Designing a minibinder against ribosomal protein bS20

The target is bS20, a protein of the small ribosomal subunit, here from a Gammaproteobacteria bacterium. The site is mostly helical, with hydrophobic side chains lying among many arginines and lysines.

Target sequence: MSSLSRPMANIQSAKKRSRQANSRNALKSSQRASIRTMIKSVEEAINQKDSSKAKDLFASAQKALDKLANKKVLPKNKVARQKSRLSNSIKKLG

Starting binder, 89 residues: SDDDDARRARRIIRRARRRARRRLRRYRPENMSRADRRAAERRLDDKFDLIEMLFGDADGLAEVRRRLRDLLTGLRAAMRSGGDAAFFQ

In silico complex, binder last:
């Protein structure tokens, strides 16, 4: 087989693009896992009727949700509806 | 593969949503207005939208059934309590 029948640059570019796509998918997956934990903590505080804890945890979760919506990891309209739902639930605690 | 797992997670969520909607449609408490019904359907969809948003990917597949079980348990409890439960808020 000829060692020069195909340009090495084309092969390396394809590998680089594939690894970059995999890295972006792993980042999105990690970001979703992090927000799941934050939302679970907010919901647990609401269930325990701990208004102060729920407010603090929701502030952090809201920033994370907004960040992911701005990066288009999460749909903006759905993020806005979930923020409104959680905010109302916290208001009813107190 | 990751794509197959994500599609499976979304399919599981879609099937659970359809079953939950059917159950809500058959839920006929004495004093539920049409506006109250539309609001309950919207809130149910909001809860499923959260699950899909957070678990509708390959990394969510392992937990999606447990999360849906919790949601459906809450729906059933809310229906037994006559629609007053926090689930519909």
């Amino acid at each position: 087989m000829s060692s020069l029948s195909r340009p090495m640059a084309n092969i390396q570019s394809a590998k680089k693009r594939s690894r970059q796509a995999n890295s972006r998918n792993a980042l999105k997956s990690s970001q979703r896992a992090s927000i799941r934990t934050m939302i679970k903590s907010v919901e647990e505080a609401i269930n325990q009727k701990d208004s102060s804890k729920a407010k603090d945890l929701f502030a952090s979760a809201q920033k994370a949700l907004d960040k992911l919506a701005n990066k288009k990891v999460l749909p903006k309209n759905k993020v806005a509806r979930q923020k409104s739902r959680l905010s109302n639930s916290i208001k009813k605690l107190g | 593969s990751d794509d197959d797992d994500a599609r499976r997670a979304r399919r599981i969520i879609r099937r659970a949503r359809r079953r939950a909607r059917r159950r809500l449609r058959r839920y006929r408490p004495e004093n539920m207005s049409r506006a109250d019904r539309r609001a309950a359907e919207r809130r149910l969809d909001d809860k499923f939208d959260l699950i899909e948003m957070l678990f509708g990917d390959a990394d969510g597949l392992a937990e999606v059934r447990r999360r849906l079980r919790d949601l459906l348990t809450g729906l059933r409890a809310a229906m037994r309590s006559g629609g007053d439960a926090a689930f519909f808020q």

Every structure and outcome here comes from computation, and no affinity has been measured.

At the start, the binder faces the site mainly with its second helix. Its L50, M53, L54 and F55 rest against the target, while its D46 and D57 form salt bridges with target R81 and R32. Each design edits the parent, the best binder so far, and is compared with it.

What does F55L do to the starting binder? F55, in the second helix, lies against target R36.

Result: A predicted gain, and this design becomes the parent. L55 only grazes target R32, and binder D57 loses its salt bridge to that residue, but binder L54 now reaches target L74 and binder R43 meets target R85. The benefit may come from how the neighbors settle, since leucine itself touches so little.

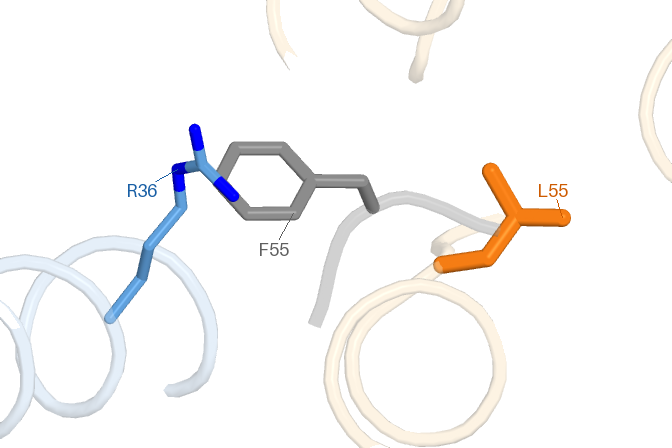
F55L beside target R36, with the old side chain gray, the new one orange and target residues blue. Only one of the repeated predictions is pictured each time, with dashes for its possible hydrogen bonds; a bond that most other predictions lack is treated as absent in the text.

How does L50V fare? L50, on the same helix, contacts target I39 and Q82.

Result: The edit brings a predicted loss. V50 keeps I39 but no longer reaches Q82, and the binder shifts, its D46 trading a salt bridge with target R81 for one with R85. In this parent, the shorter side chain seems to support the pose less well.

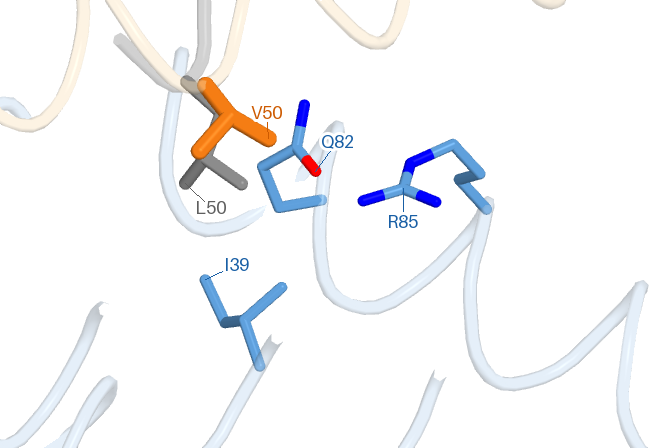
L50V with target I39, Q82 and R85.

What follows from R67A? R67, in the third helix, lies against target R36, positive charge beside positive charge.

Result: The prediction is essentially unchanged, so the parent stays. A67 still touches R36, and binder D70 forms salt bridges with target R36 and K40. Removing the like charge is apparently not enough to help.

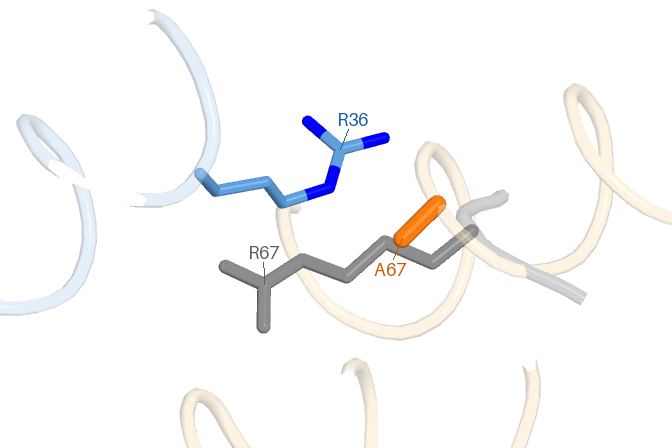
R67A next to target R36.

Does R42Q make a difference? R42, in the second helix, only brushes target R81.

Result: Neither gain nor loss is predicted, and the edit is not kept. Q42 brushes R81 just as lightly, which suggests a peripheral position.

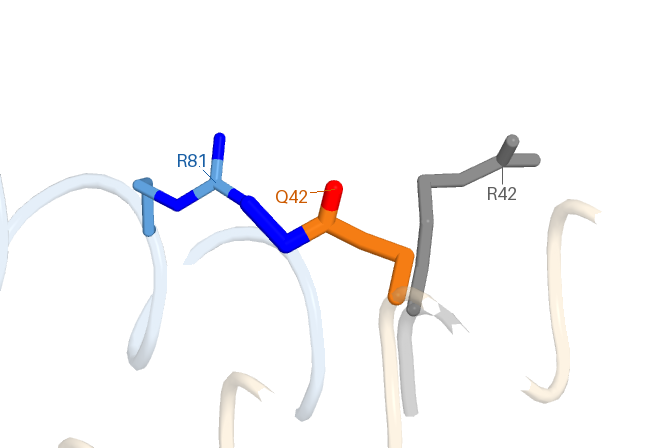
R42Q near target R81.

What happens with L54I? L54 sits against target I35, R36 and L74.

Result: The predicted loss is large, and the binder can no longer be placed reliably. Isoleucine is as large and as hydrophobic as leucine, but it branches nearer the backbone and favors helices less. The position probably demands a particular shape.

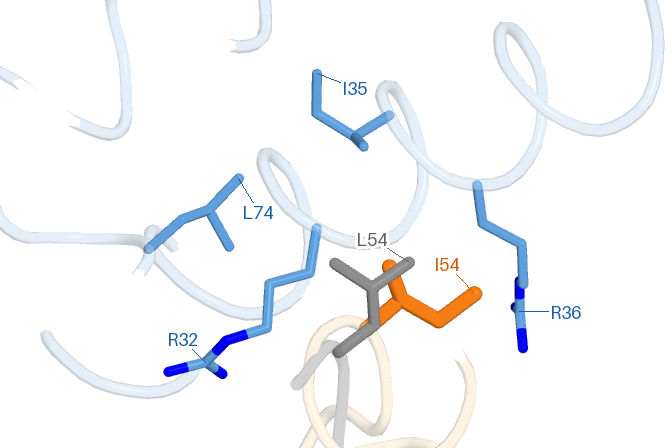
L54I among target R32, I35, R36 and L74.

And M53D, one residue earlier? M53 lies across target L74, P75, K78 and V79.

Result: A large predicted loss, with no dependable model of the complex. Although the target is rich in positive charge, this patch is largely nonpolar. Aspartate likely gives up methionine's packing and brings a charge that is costly to bury.

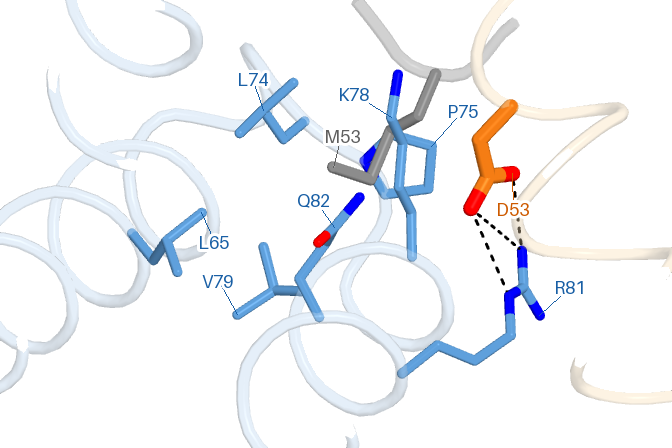
M53D with target L65, L74, P75, K78, V79, R81 and Q82.

What does L50G do? The parent's L50 still rests on target I39 and Q82.

Result: This is a large predicted loss, and the binder's position becomes uncertain. Glycine offers no side chain to cover I39 and tends to destabilize helices, and either effect could be responsible.

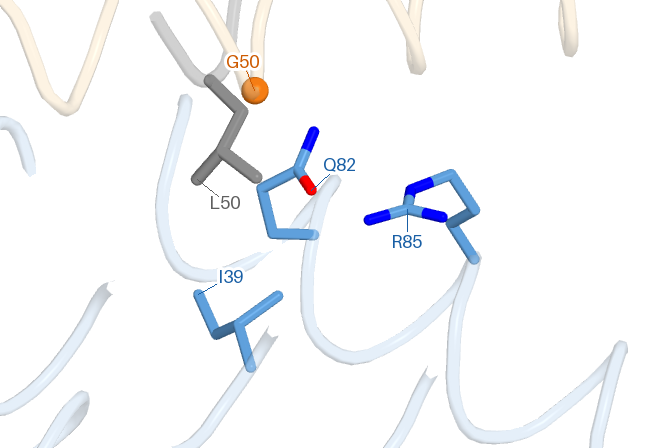
L50G facing target I39, Q82 and R85.

How does the binder take R43V? R43, in the second helix, leans on target R85.

Result: The design comes out about level with the parent, which is retained. V43 also leans on R85, and binder A86 picks up target N47. This contact does not seem to need arginine's length or charge.

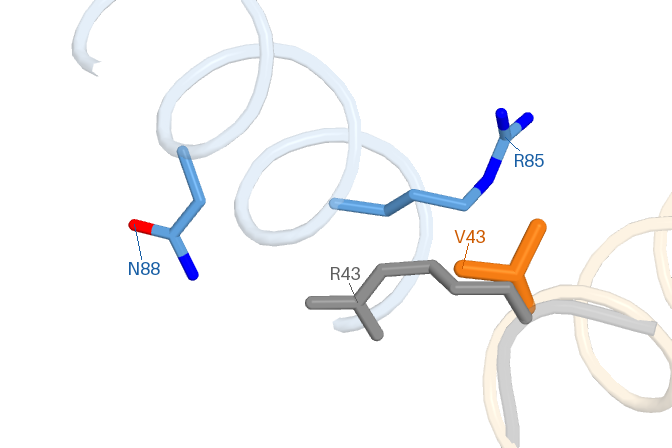
R43V near target R85 and N88.

What about L54F? Here an aromatic ring replaces the leucine that contacts target I35, R36 and L74.

Result: The design suffers a large predicted loss. F54 touches target R32, I35, R36 and I39 but misses L74, and binder M53 comes away from target P75 and V79. The ring seems to disturb its neighbor's packing, so reaching new residues need not mean fitting well.

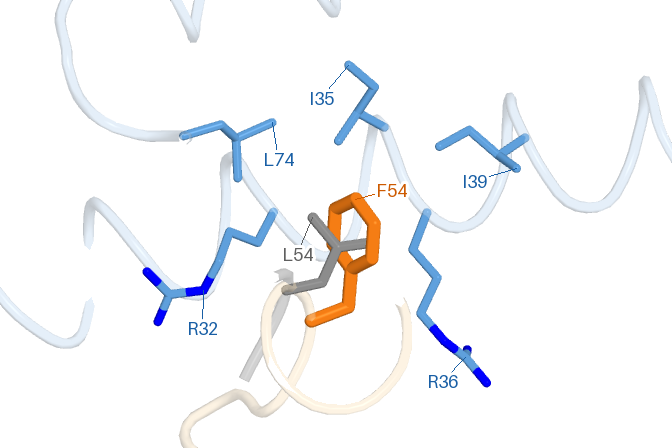
L54F among target R32, I35, R36, I39 and L74.

What comes of R42K/K47V/L50W, all in the second helix? R42 skims target R81, K47 forms a salt bridge with target E43 while lying near R85, and L50 contacts target I39 and Q82.

Result: Together they give a large predicted loss and no trustworthy pose. Tryptophan may be too bulky at 50, and valine cannot keep the salt bridge at 47, but the effects cannot be separated.

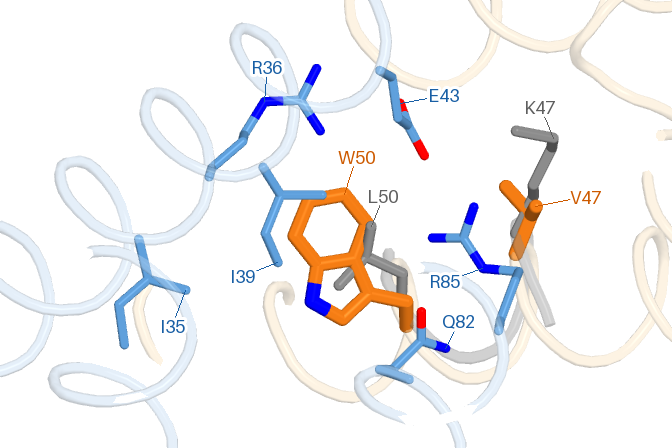
L50W and K47V, overlaid on the parent's pose, with target I35, R36, I39, E43, Q82 and R85.

How does R67Q compare with the parent? R67 still presses against the like-charged target R36.

Result: Glutamine yields a predicted gain and is carried forward. Q67 stays against R36, and binder E63 forms a salt bridge with that arginine. Alanine also removed the charge, without benefit, so glutamine's length and polar amide probably matter too.

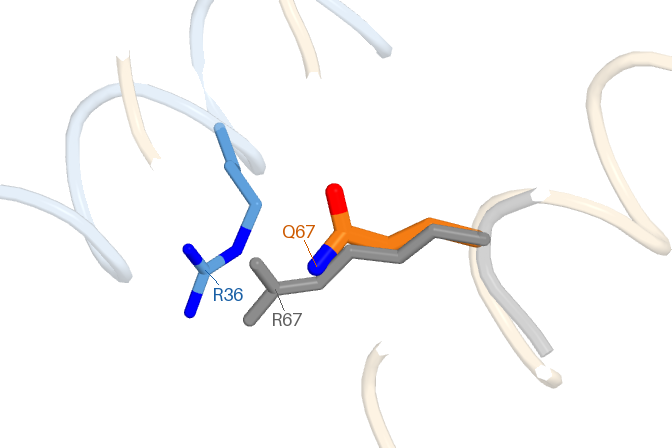
R67Q beside target R36.

What does L50V/L55F/M79I do? L50 contacts target I39 and Q82, L55 grazes target R32, and M79, in the third helix, has no lasting contact with the target.

Result: The combination is a predicted gain and becomes the parent. The binder shifts, with V50 touching both I39 and Q82, F55 lying on R32, and I79 still making no stable contact. Binder I51 now meets target R36, M53 reaches target L65, and E52 pairs with target K78.

Valine at 50 was a predicted loss alone, and phenylalanine at 55 undoes an earlier gain. Their value seems to depend on the surrounding residues and the pose, and no single edit can take the credit.

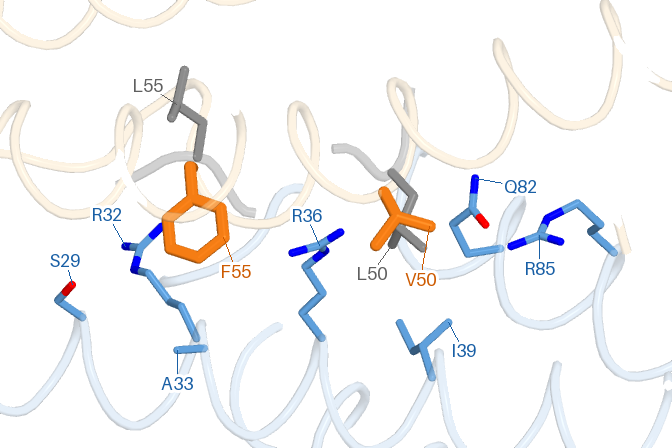
L50V and L55F with target S29, R32, A33, R36, I39, Q82 and R85.

What is the effect of F55E? In the new parent, F55 rests on target R32.

Result: A large loss is predicted, and no convincing pose emerges. Glutamate might seem a natural partner for arginine, but arginine also offers a flat end and a hydrocarbon stem to pack against. Nonpolar contact is likely worth more here than an opposite charge.

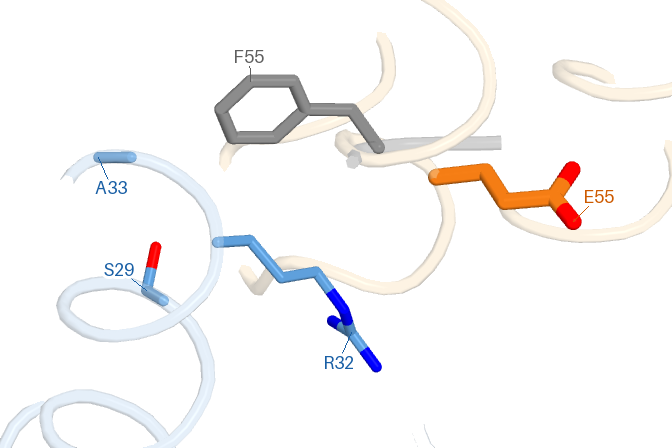
F55E near target S29, R32 and A33.

How does D49N/F55W/Q67F turn out? D49, in the second helix, forms a salt bridge with target R81, F55 lies on target R32, and Q67 now hydrogen bonds to target R36.

Result: A predicted loss. W55 spreads over target R32, A33 and R36, but N49 only skims target R81 and Q82, and F67 touches R36 without hydrogen bonding. Binder K47 also loses its salt bridge to target E43. The lost polar contacts may outweigh the added aromatic surface, though no edit is isolated.

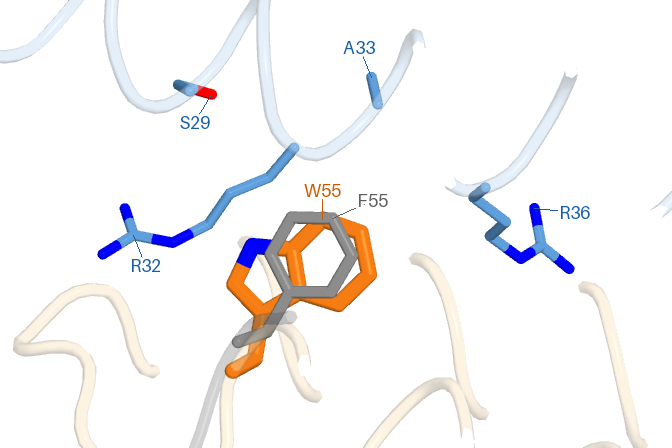
F55W with target S29, R32, A33 and R36.

What happens with L54K/D59E/Q89M? L54 contacts target I35, R36 and L74 and makes a backbone hydrogen bond with R32. D59 and Q89 are in loops, the former grazing target N25 and the latter touching target N47.

Result: The outcome is a large predicted loss, with the binder's placement in doubt. Lysine is the likeliest cause, as it brings positive charge to a hydrophobic spot flanked by arginines, but the loop edits may contribute.

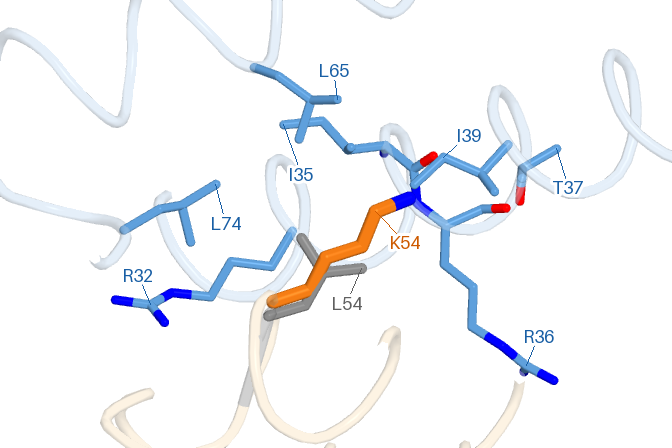
L54K, overlaid on the parent's pose, with target R32, I35, R36, T37, I39, L65 and L74.

And I51Y/F55D/Q67R? I51, in the second helix, touches target R36, F55 covers target R32, and Q67 hydrogen bonds to R36.

Result: These edits add up to a large predicted loss. D55 does form a salt bridge with R36, but Y51 has no consistent contact and R67 restores the like charge. The binder shifts, pulling its V50 off target I39 and its M53 off target L65. The new salt bridge seems poor compensation, though the blame cannot be divided.

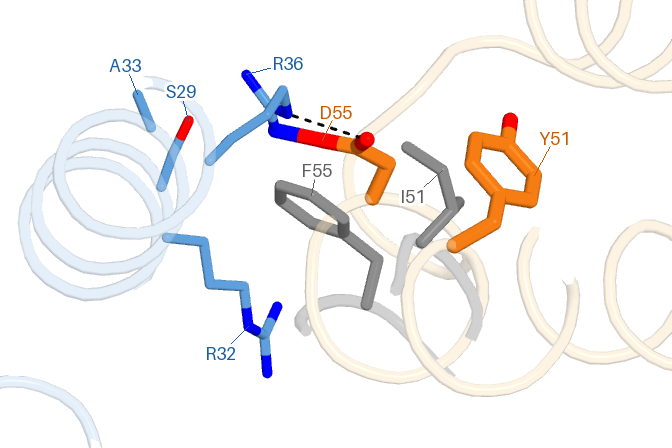
F55D and I51Y near target S29, R32, A33 and R36.

Does D49E change anything? D49 pairs with target R81.

Result: The prediction holds about steady, and the parent is kept. E49 preserves the salt bridge, although binder E52 loses its own with target K78. Either acid appears able to reach the flexible arginine.

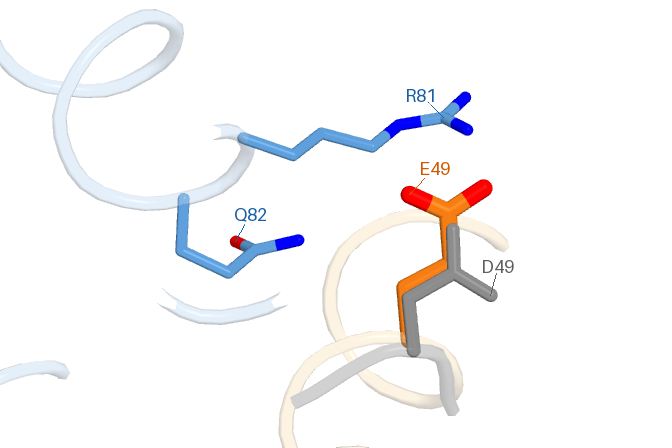
D49E beside target R81 and Q82.

What does M53D/F55E/A58D do? M53 contacts target L65, K78, V79 and Q82, while F55 and the loop residue A58 both touch target R32.

Result: A large predicted loss, without a reliable pose. M53D and F55E were each large predicted losses alone, so this says little about A58D. Added negative charge apparently cannot replace the nonpolar packing.

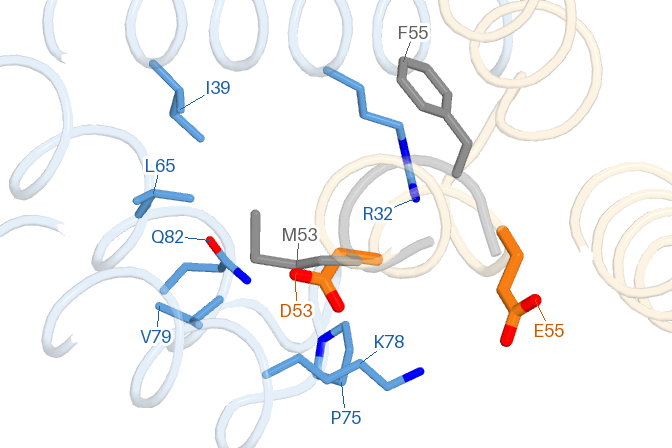
M53D and F55E, overlaid on the parent's pose, with target R32, I39, L65, P75, K78, V79 and Q82.

The best design overall is the one produced by L50V/L55F/M79I. It differs from the start by L50V/R67Q/M79I, with position 55 back at phenylalanine. It represents a large predicted gain over the start, and its interface is modelled with confidence.

Final binder: SDDDDARRARRIIRRARRRARRRLRRYRPENMSRADRRAAERRLDDKFDVIEMLFGDADGLAEVRRQLRDLLTGLRAAIRSGGDAAFFQ

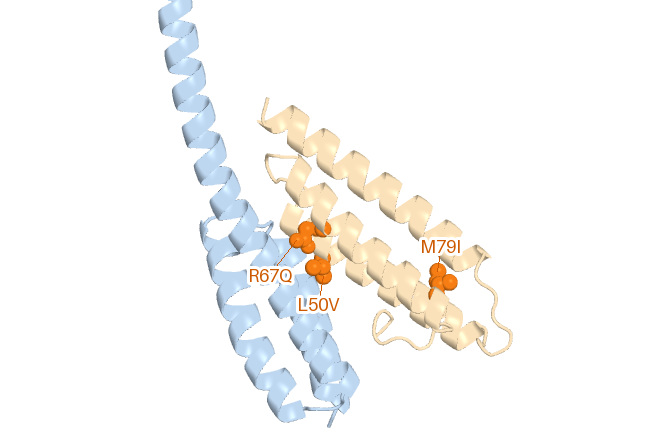
The final complex, with the target pale blue, the binder pale orange and the side chains that differ from the start as orange spheres.

What, then, does this target want? The predictions favor a hydrophobic face on the binder's second helix. They favor leucine at 54 against target I35, R36 and L74, and methionine at 53 against target L65, K78, V79 and Q82. Position 50 calls for leucine or valine over target I39, and position 55 for leucine or phenylalanine near target R32, with the choice depending on the rest of the binder. At 67, they favor neutral, polar glutamine beside target R36.

Around this face, the best model has complementary charges: binder D46 with target R85, D49 with R81, E52 with K78, D70 with R36 and K40, and K47 with E43. Most of these were not tested singly. Position 49 accepts either acid, and 42 and 43 tolerate the single edits tried.

The predictions argue against isoleucine or phenylalanine at 54, glycine at 50, and acids at 53 or 55. Lysine at 54 and tryptophan at 50 are also suspect, though they were tried only in combinations. Positive as this target is, the predictions favor keeping acids around the edge and well-fitted nonpolar side chains in the middle.